# A nanobody for a DUF3892 domain-containing protein

Target, a DUF3892 domain-containing protein from Chloroflexota: MTVHLPQPEYRDAPRPRHWSRQSQPIAPAEILVDRLQNGWILGKVVKCQRYEYGPGRSVNIYHFTLTSNGETTQIPVHSNPVVRRLIHENNLQIVPLD

Starting nanobody: QVQLQESGGGLVQPGGSLRLSCAASGFTSSISAMGWFRQAPGKEREFVAASSSIFGTTNYADSVKGRFTISTDNAKNTVYLQMNSLNSGDTAVYYCAADGKFSYRVRFEDAYAYWGQGTQVTVSS

Predicted structure:
Amino acid sequence: MTVHLPQPEYRDAPRPRHWSRQSQPIAPAEILVDRLQNGWILGKVVKCQRYEYGPGRSVNIYHFTLTSNGETTQIPVHSNPVVRRLIHENNLQIVPLD
Amino acid sequence: QVQLQESGGGLVQPGGSLRLSCAASGFTSSISAMGWFRQAPGKEREFVAASSSIFGTTNYADSVKGRFTISTDNAKNTVYLQMNSLNSGDTAVYYCAADGKFSYRVRFEDAYAYWGQGTQVTVSS
Repeated sequence: MTVHLPQPEYRDAPRPRHWSRQSQPIAPAEILVDRLQNGWILGKVVKCQRYEYGPGRSVNIYHFTLTSNGETTQIPVHSNPVVRRLIHENNLQIVPLD
Repeated sequence: QVQLQESGGGLVQPGGSLRLSCAASGFTSSISAMGWFRQAPGKEREFVAASSSIFGTTNYADSVKGRFTISTDNAKNTVYLQMNSLNSGDTAVYYCAADGKFSYRVRFEDAYAYWGQGTQVTVSS
């Protein structure tokens, strides 16, 4: 069995953009990824905010807790394949948002 | 027994190119992140480049962006660092690193539990 090395799907990512909850209540996933890659520690619990807007119709928003140098923040992002892979690979516990 | 072995270092003139290789062996599961770090004499080891399967991204230090390219060959279990347009500031021992507890922190040494012994790159006129 061949162990897979990380395959770069290289994209020359622009410099990290500022995100403010005031102007953009749900962060682009790139903000989460950039912070994690640049030193923020991922919290073990992620809070799921689920909107049901019709029979069988729902969307999930995941609220990640990130910590750096004693500072803690939450970054809400839409569910997508990158976010789900992050949750799975780090065994994060999903709990409902109150 | 997990091993990372670098090769391809050497002496090169400014403006020249080198390709470093890092052969990985002994891993029993897929590797989430691999990176390259370097250490010049009298300086702290610094991040150069990384590839992440969690994020599907590559990362480069600003000082090497556009000149260096990280890539992989799964058939050979080998990660490469192509280094172009080399200058004297690139002189260092280059280390390959793989996976660890914080593998999403790809730009930081604590993302990586496994390290090669290093290969010397010297850029000299």

The site includes helical target residues V33, L36, Q37, N38, V82, R85, L86, E89 and N90, plus nearby loops, including G39 to L42. Numbering runs sequentially along each chain, not by an antibody scheme. All structures and binding effects here are computational predictions, not measurements.

Each trial is compared with the working design, the best so far. Substitutions are always in the binder, and target residues are labelled as such.

## Contacts across the binder's loops

Trial 1. Is the binder weaker or stronger with F108M?

Result: Much weaker, by prediction. F108 in CDR3 rests against target N38 and G39, and with methionine no reliable pose emerges. A flat ring may cover this patch better than a flexible chain.

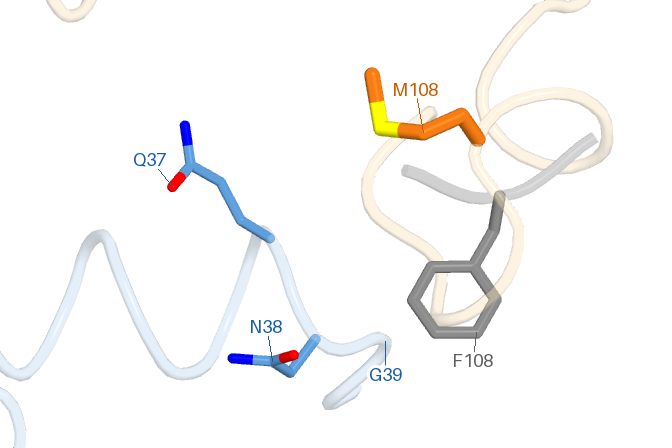
F108M beside target Q37, N38 and G39, with the old side chain gray, the new one orange and target residues blue. Dashes in these pictures mark polar contacts in a single prediction; some don't hold up in repeat predictions, and the text doesn't count them.

Trial 2. Is F27I+T58A a weaker or stronger partner for the target?

Result: Far weaker, the model suggests. F27 in CDR1 only grazes target V3, while T58 in CDR2 leans on target P8. The variant has no dependable pose, which such modest contacts hardly explain.

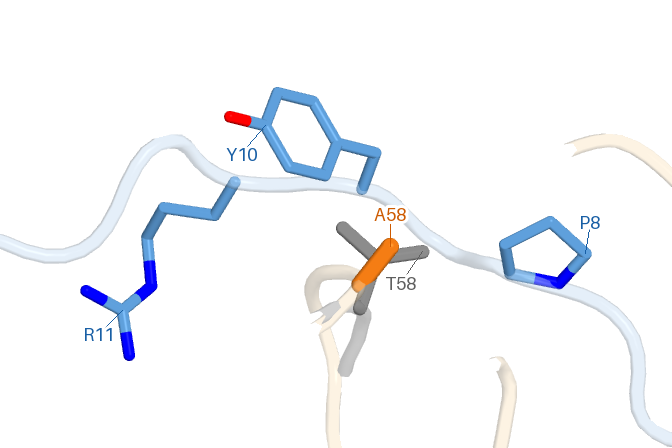
T58A, overlaid on the earlier pose, near target P8, Y10 and R11.

Trial 3. Does Y104S+R105Y leave binding better or worse?

Result: Much worse, as computed. In CDR3, Y104 packs against target L36, I41, L42 and N90 and hydrogen-bonds to the L42 backbone. R105 bonds to the backbone of target G39. Serine probably cannot fill the first site, nor tyrosine mimic arginine at the second, and the pose becomes uncertain.

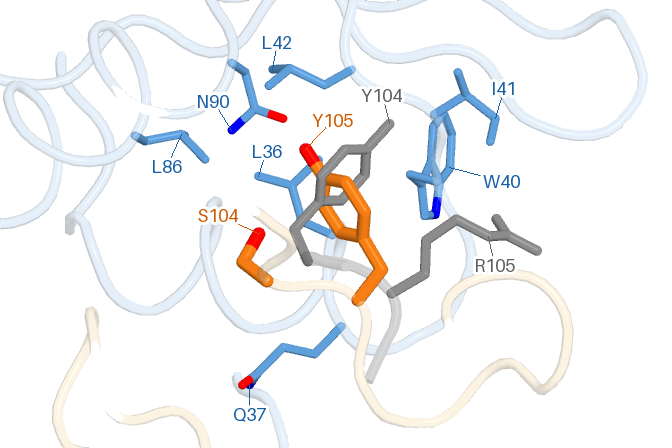
Y104S+R105Y, overlaid on the earlier pose, near target L36, I41, L42 and N90.

Trial 4. Should F55V+F108D be avoided?

Result: Yes, predicted binding drops sharply. F55 in CDR2 covers target V33, L36, Q37 and L86, a largely hydrophobic patch. Valine has less reach, and aspartate replaces the ring at 108 with a charge. Either could explain the lack of a credible pose.

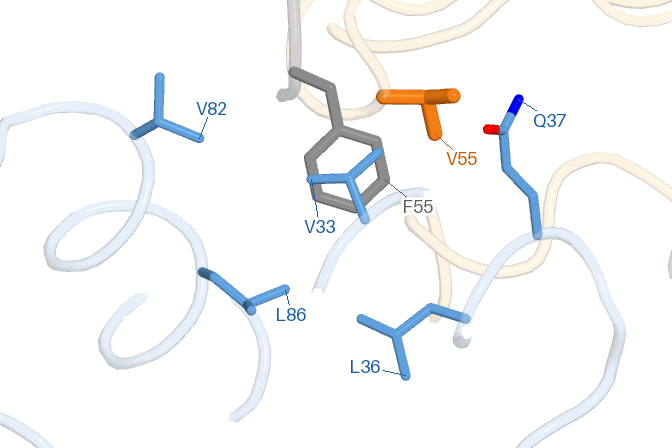
F55V beside target V33, L36, Q37, V82 and L86.

Trial 5. Weaker or stronger with G56N+Y104W?

Result: Much weaker in the model, with no settled pose. G56 in CDR2 only brushes target E9. Tryptophan at 104 is bulkier than tyrosine and lacks its hydroxyl, so it may fit poorly beside target L42.

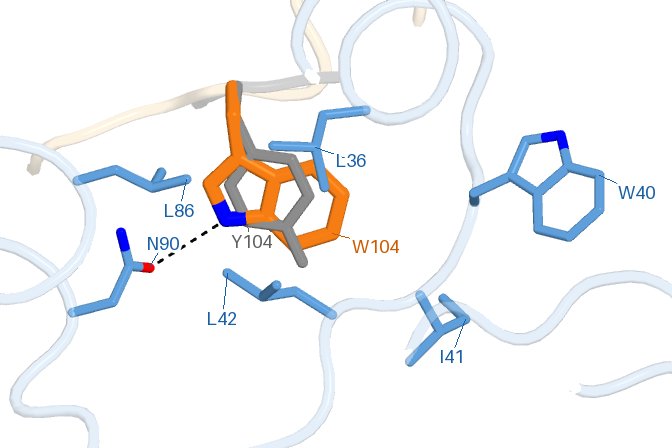
Y104W among target L36, I41, L42 and N90.

## The CDR2 tip and other parts of the rim

Trial 6. Does G56E make a weaker or stronger partner?

Result: Stronger, the prediction says. Where glycine offered almost nothing, glutamate packs against target Y10 and R85 and forms a salt bridge with R85, a likely source of the gain. Binder T58 trades its contact with target P8 for backbone hydrogen bonds to target R11 and A13, while binder S32 and S51 lose hydrogen bonds. G56E joins the working design.

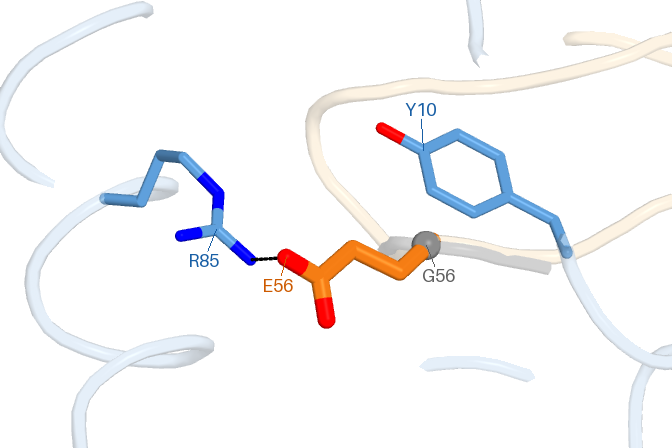
G56E beside target Y10 and R85.

Trial 7. Is binding better or worse after S30I+R107E?

Result: Far worse, by prediction. S30 in CDR1 scarcely meets target H4. R107 in CDR3 hydrogen-bonds to target N38 but lies near the like-charged target R15. Reversing that charge looks attractive, yet the pair yields no reliable pose, perhaps because the N38 bond matters more.

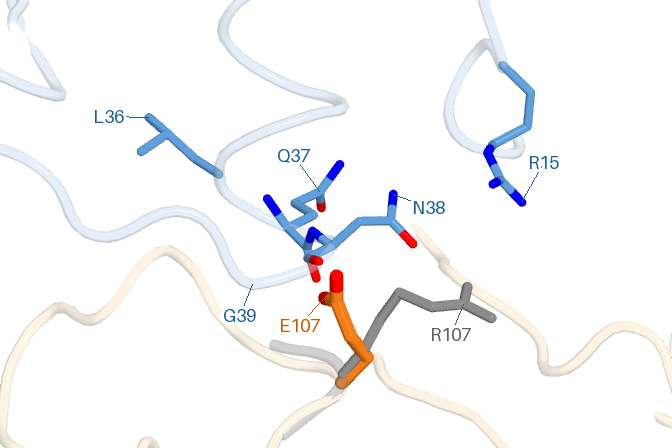
R107E, overlaid on the earlier pose, near target R15 and N38.

Trial 8. Is I54Y one to avoid?

Result: In this design yes, as computed binding falls steeply. I54 in CDR2 packs against target L86 and E89, and its backbone bonds to target R85. Tyrosine gives no trustworthy pose, possibly because the loop as it stands cannot seat the ring.

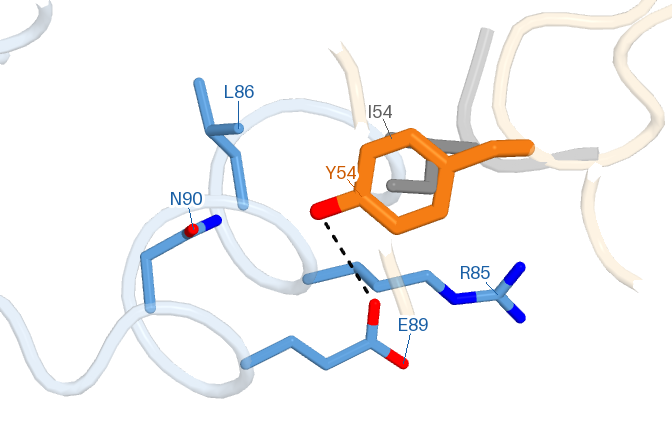
I54Y beside target R85, L86, E89 and N90.

## The CDR3 face and CDR1

Trial 9. Weaker or stronger with S103N+Y104P?

Result: Predicted to be much weaker. Position 103 makes no lasting contact either way. Proline at 104 touches target L36 and L86 but gives up target I41, L42 and N90, including the hydrogen bond. The binder shifts, and its S53 lets go of target R85.

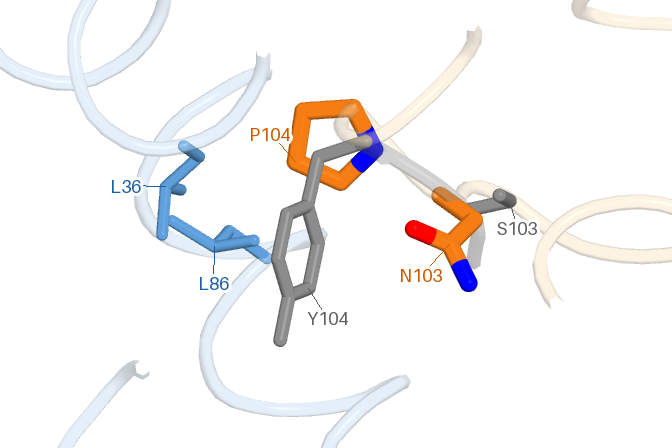
S103N+Y104P near target L36 and L86, with the old binder overlaid on the new pose.

Trial 10. Is F102P+Y104F a weaker or stronger partner?

Result: Far weaker, it appears from the model, with no clear pose. F102 has no stable target contact in the working design. Phenylalanine at 104 drops the hydroxyl that presumably bonds to target L42, though proline could also distort CDR3.

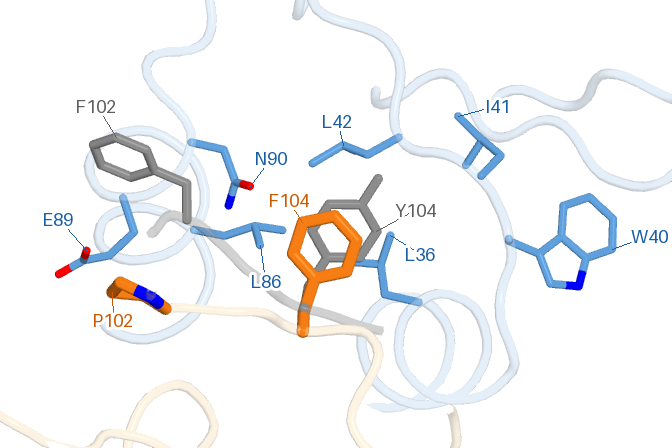
F102P+Y104F near target L36, I41, L42 and E89.

Trial 11. Does S29G+Y104W leave binding better or worse?

Result: Much worse, as computed. S29 in CDR1 barely reaches target V3. Tryptophan again accompanies an unresolved pose, which casts suspicion on it, although it is never tested alone.

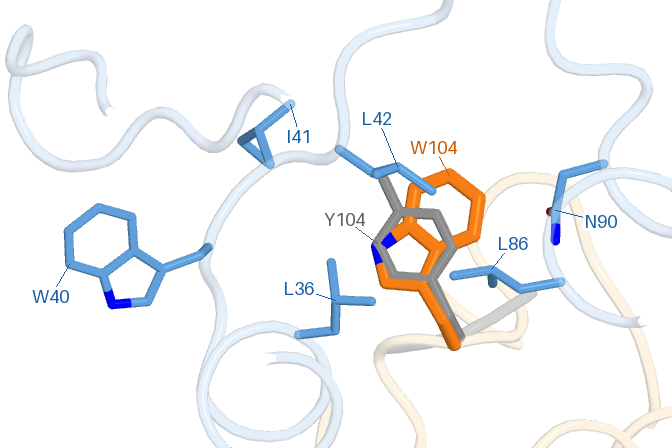
Y104W beside target L36, W40, I41 and L42.

Trial 12. Should I31N be avoided?

Result: Yes, predicted binding drops. I31 in CDR1 packs against target V3 and L5 and pairs its backbone with target H4. Polar asparagine holds none of these, and binder S53 and I54 lose their bonds to target R85. The isoleucine may help position both loops.

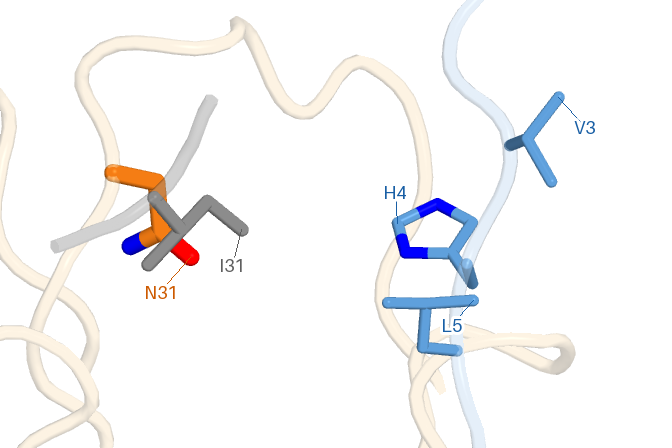
I31N beside target V3, H4 and L5.

Trial 13. Weaker or stronger with S32K+R107K?

Result: Stronger, by prediction. S32 in CDR1 only skims target P6, whereas lysine reaches the oppositely charged target E89. K107 keeps the hydrogen bond to target N38 and adds packing there, though it stays near target R15. Either may be responsible, and both enter the working design.

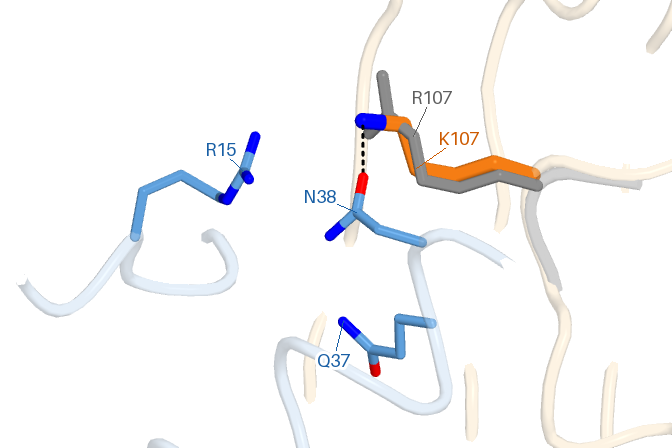
R107K beside target R15, Q37 and N38.

## CDR2 against the target's helices

Trial 14. Is I54Y+E56G a weaker or stronger partner?

Result: Far weaker in the model. Y54 keeps isoleucine's contacts, adds packing on target R85 and hydrogen-bonds to target N90. Glycine at 56 bonds to the backbone of target E9 but surrenders the R85 salt bridge, and binder K32 leaves target E89. The lost charge pairings may outweigh the additions.

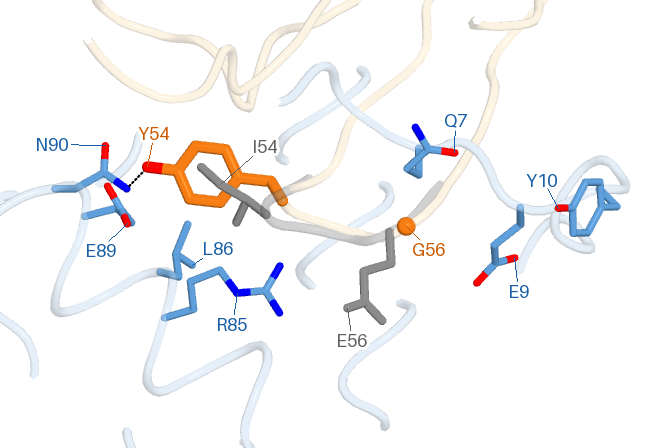
I54Y+E56G near target E9, Y10, R85, E89 and N90.

Trial 15. Is binding better or worse after S30M+I54S?

Result: Much worse, as predicted by the model. Methionine at 30 loses serine's contact with target H4. S54 keeps the backbone bond to target R85 and hydrogen-bonds to target E89, but no longer covers target L86. Binder K32 also slips off target E89. A small polar residue seems a poor replacement for that packing.

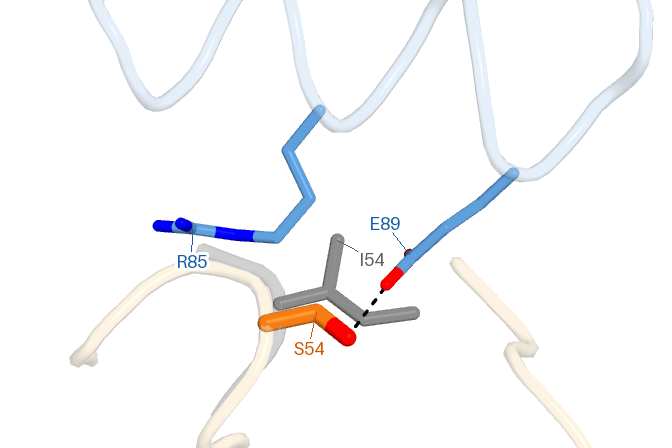
I54S near target R85 and E89, with the old binder overlaid on the new pose.

Trial 16. Should S52H+I54Y be avoided?

Result: No, it boosts predicted binding. Position 52 in CDR2 meets the target only faintly as either residue. Y54 lies across target R85, L86 and E89, although the backbone bonds from binder positions 53 and 54 to R85 disappear. Binder F55 moves from target L36 to V82, and binder E56 leaves target Y10.

Since tyrosine fares badly in trials 8 and 14, its value seems to depend on its neighbours. H52 may adjust the loop, but no trial isolates it. Both substitutions enter the working design.

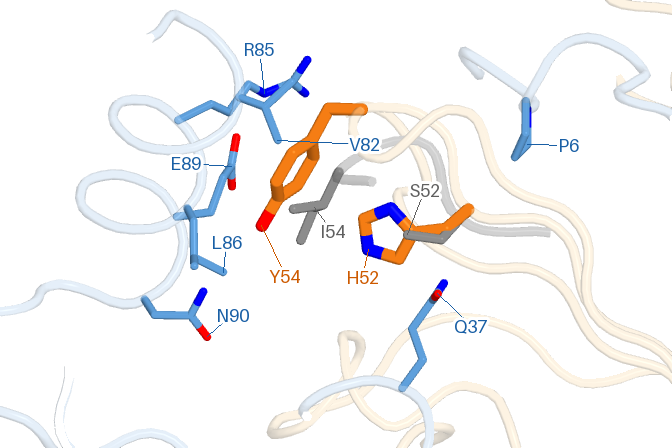
S52H+I54Y near target Q37, R85, L86 and E89.

Trial 17. Weaker or stronger with S30R+F55Q?

Result: Much weaker, as computed, with no convincing pose. S30 now just grazes target R85, so arginine could bring like charges together. Glutamine removes the ring covering target V33, Q37, V82 and L86, probably a poor trade on this oily surface.

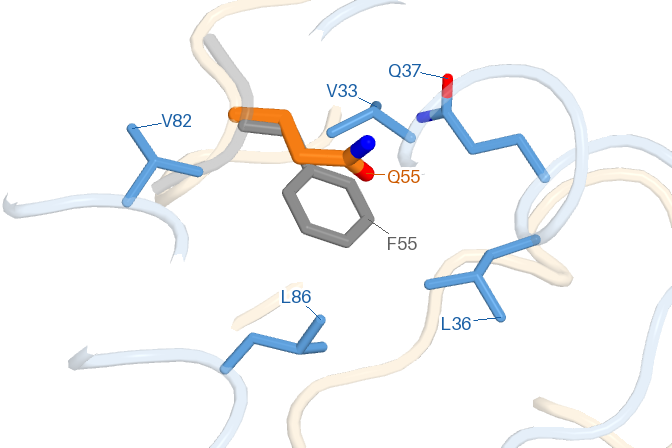
F55Q, overlaid on the earlier pose, near target V33, Q37, V82 and L86.

## The whole interface

The best design comes from trial 16 and carries S32K+S52H+I54Y+G56E+R107K. It is predicted to bind far better than the starting nanobody, with a confidently modelled interface.

Its sequence: QVQLQESGGGLVQPGGSLRLSCAASGFTSSIKAMGWFRQAPGKEREFVAASHSYFETTNYADSVKGRFTISTDNAKNTVYLQMNSLNSGDTAVYYCAADGKFSYRVKFEDAYAYWGQGTQVTVSS

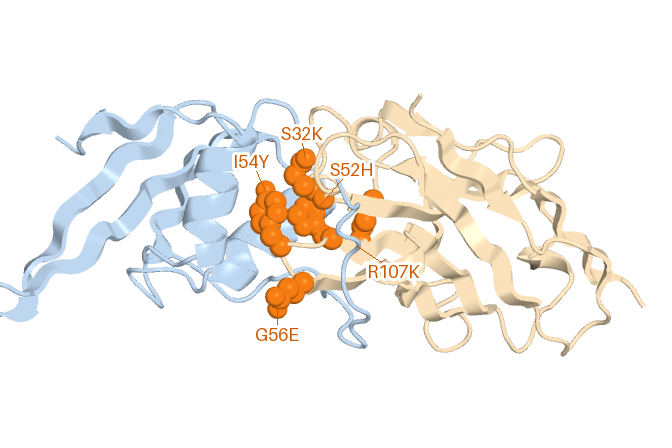
The final complex, with the target pale blue, the binder pale orange and the changed side chains as orange spheres.

## What this target wants

The predictions favor aromatic side chains at binder F55, over target V33, V82 and L86; at Y104, against target L36 and L42; and at F108, over target N38 and G39. Tyrosine also suits position 54, but only in the design that has H52, K32, E56 and K107.

Around these, the models favor polar partners: binder T57 and N59 for target Q37, R105 for the backbone of target G39, and K107 for target N38. Binder K32 forms a salt bridge with target E89. Glutamate at 56 helps when introduced opposite target R85, though it is not among the final model's main contacts.

The predictions argue against replacing F55, Y104 or F108, putting asparagine at 31 or serine at 54, and placing acidic residues at 107 or 108. Most of these warnings come from paired substitutions, and only F108M and I31N stand alone.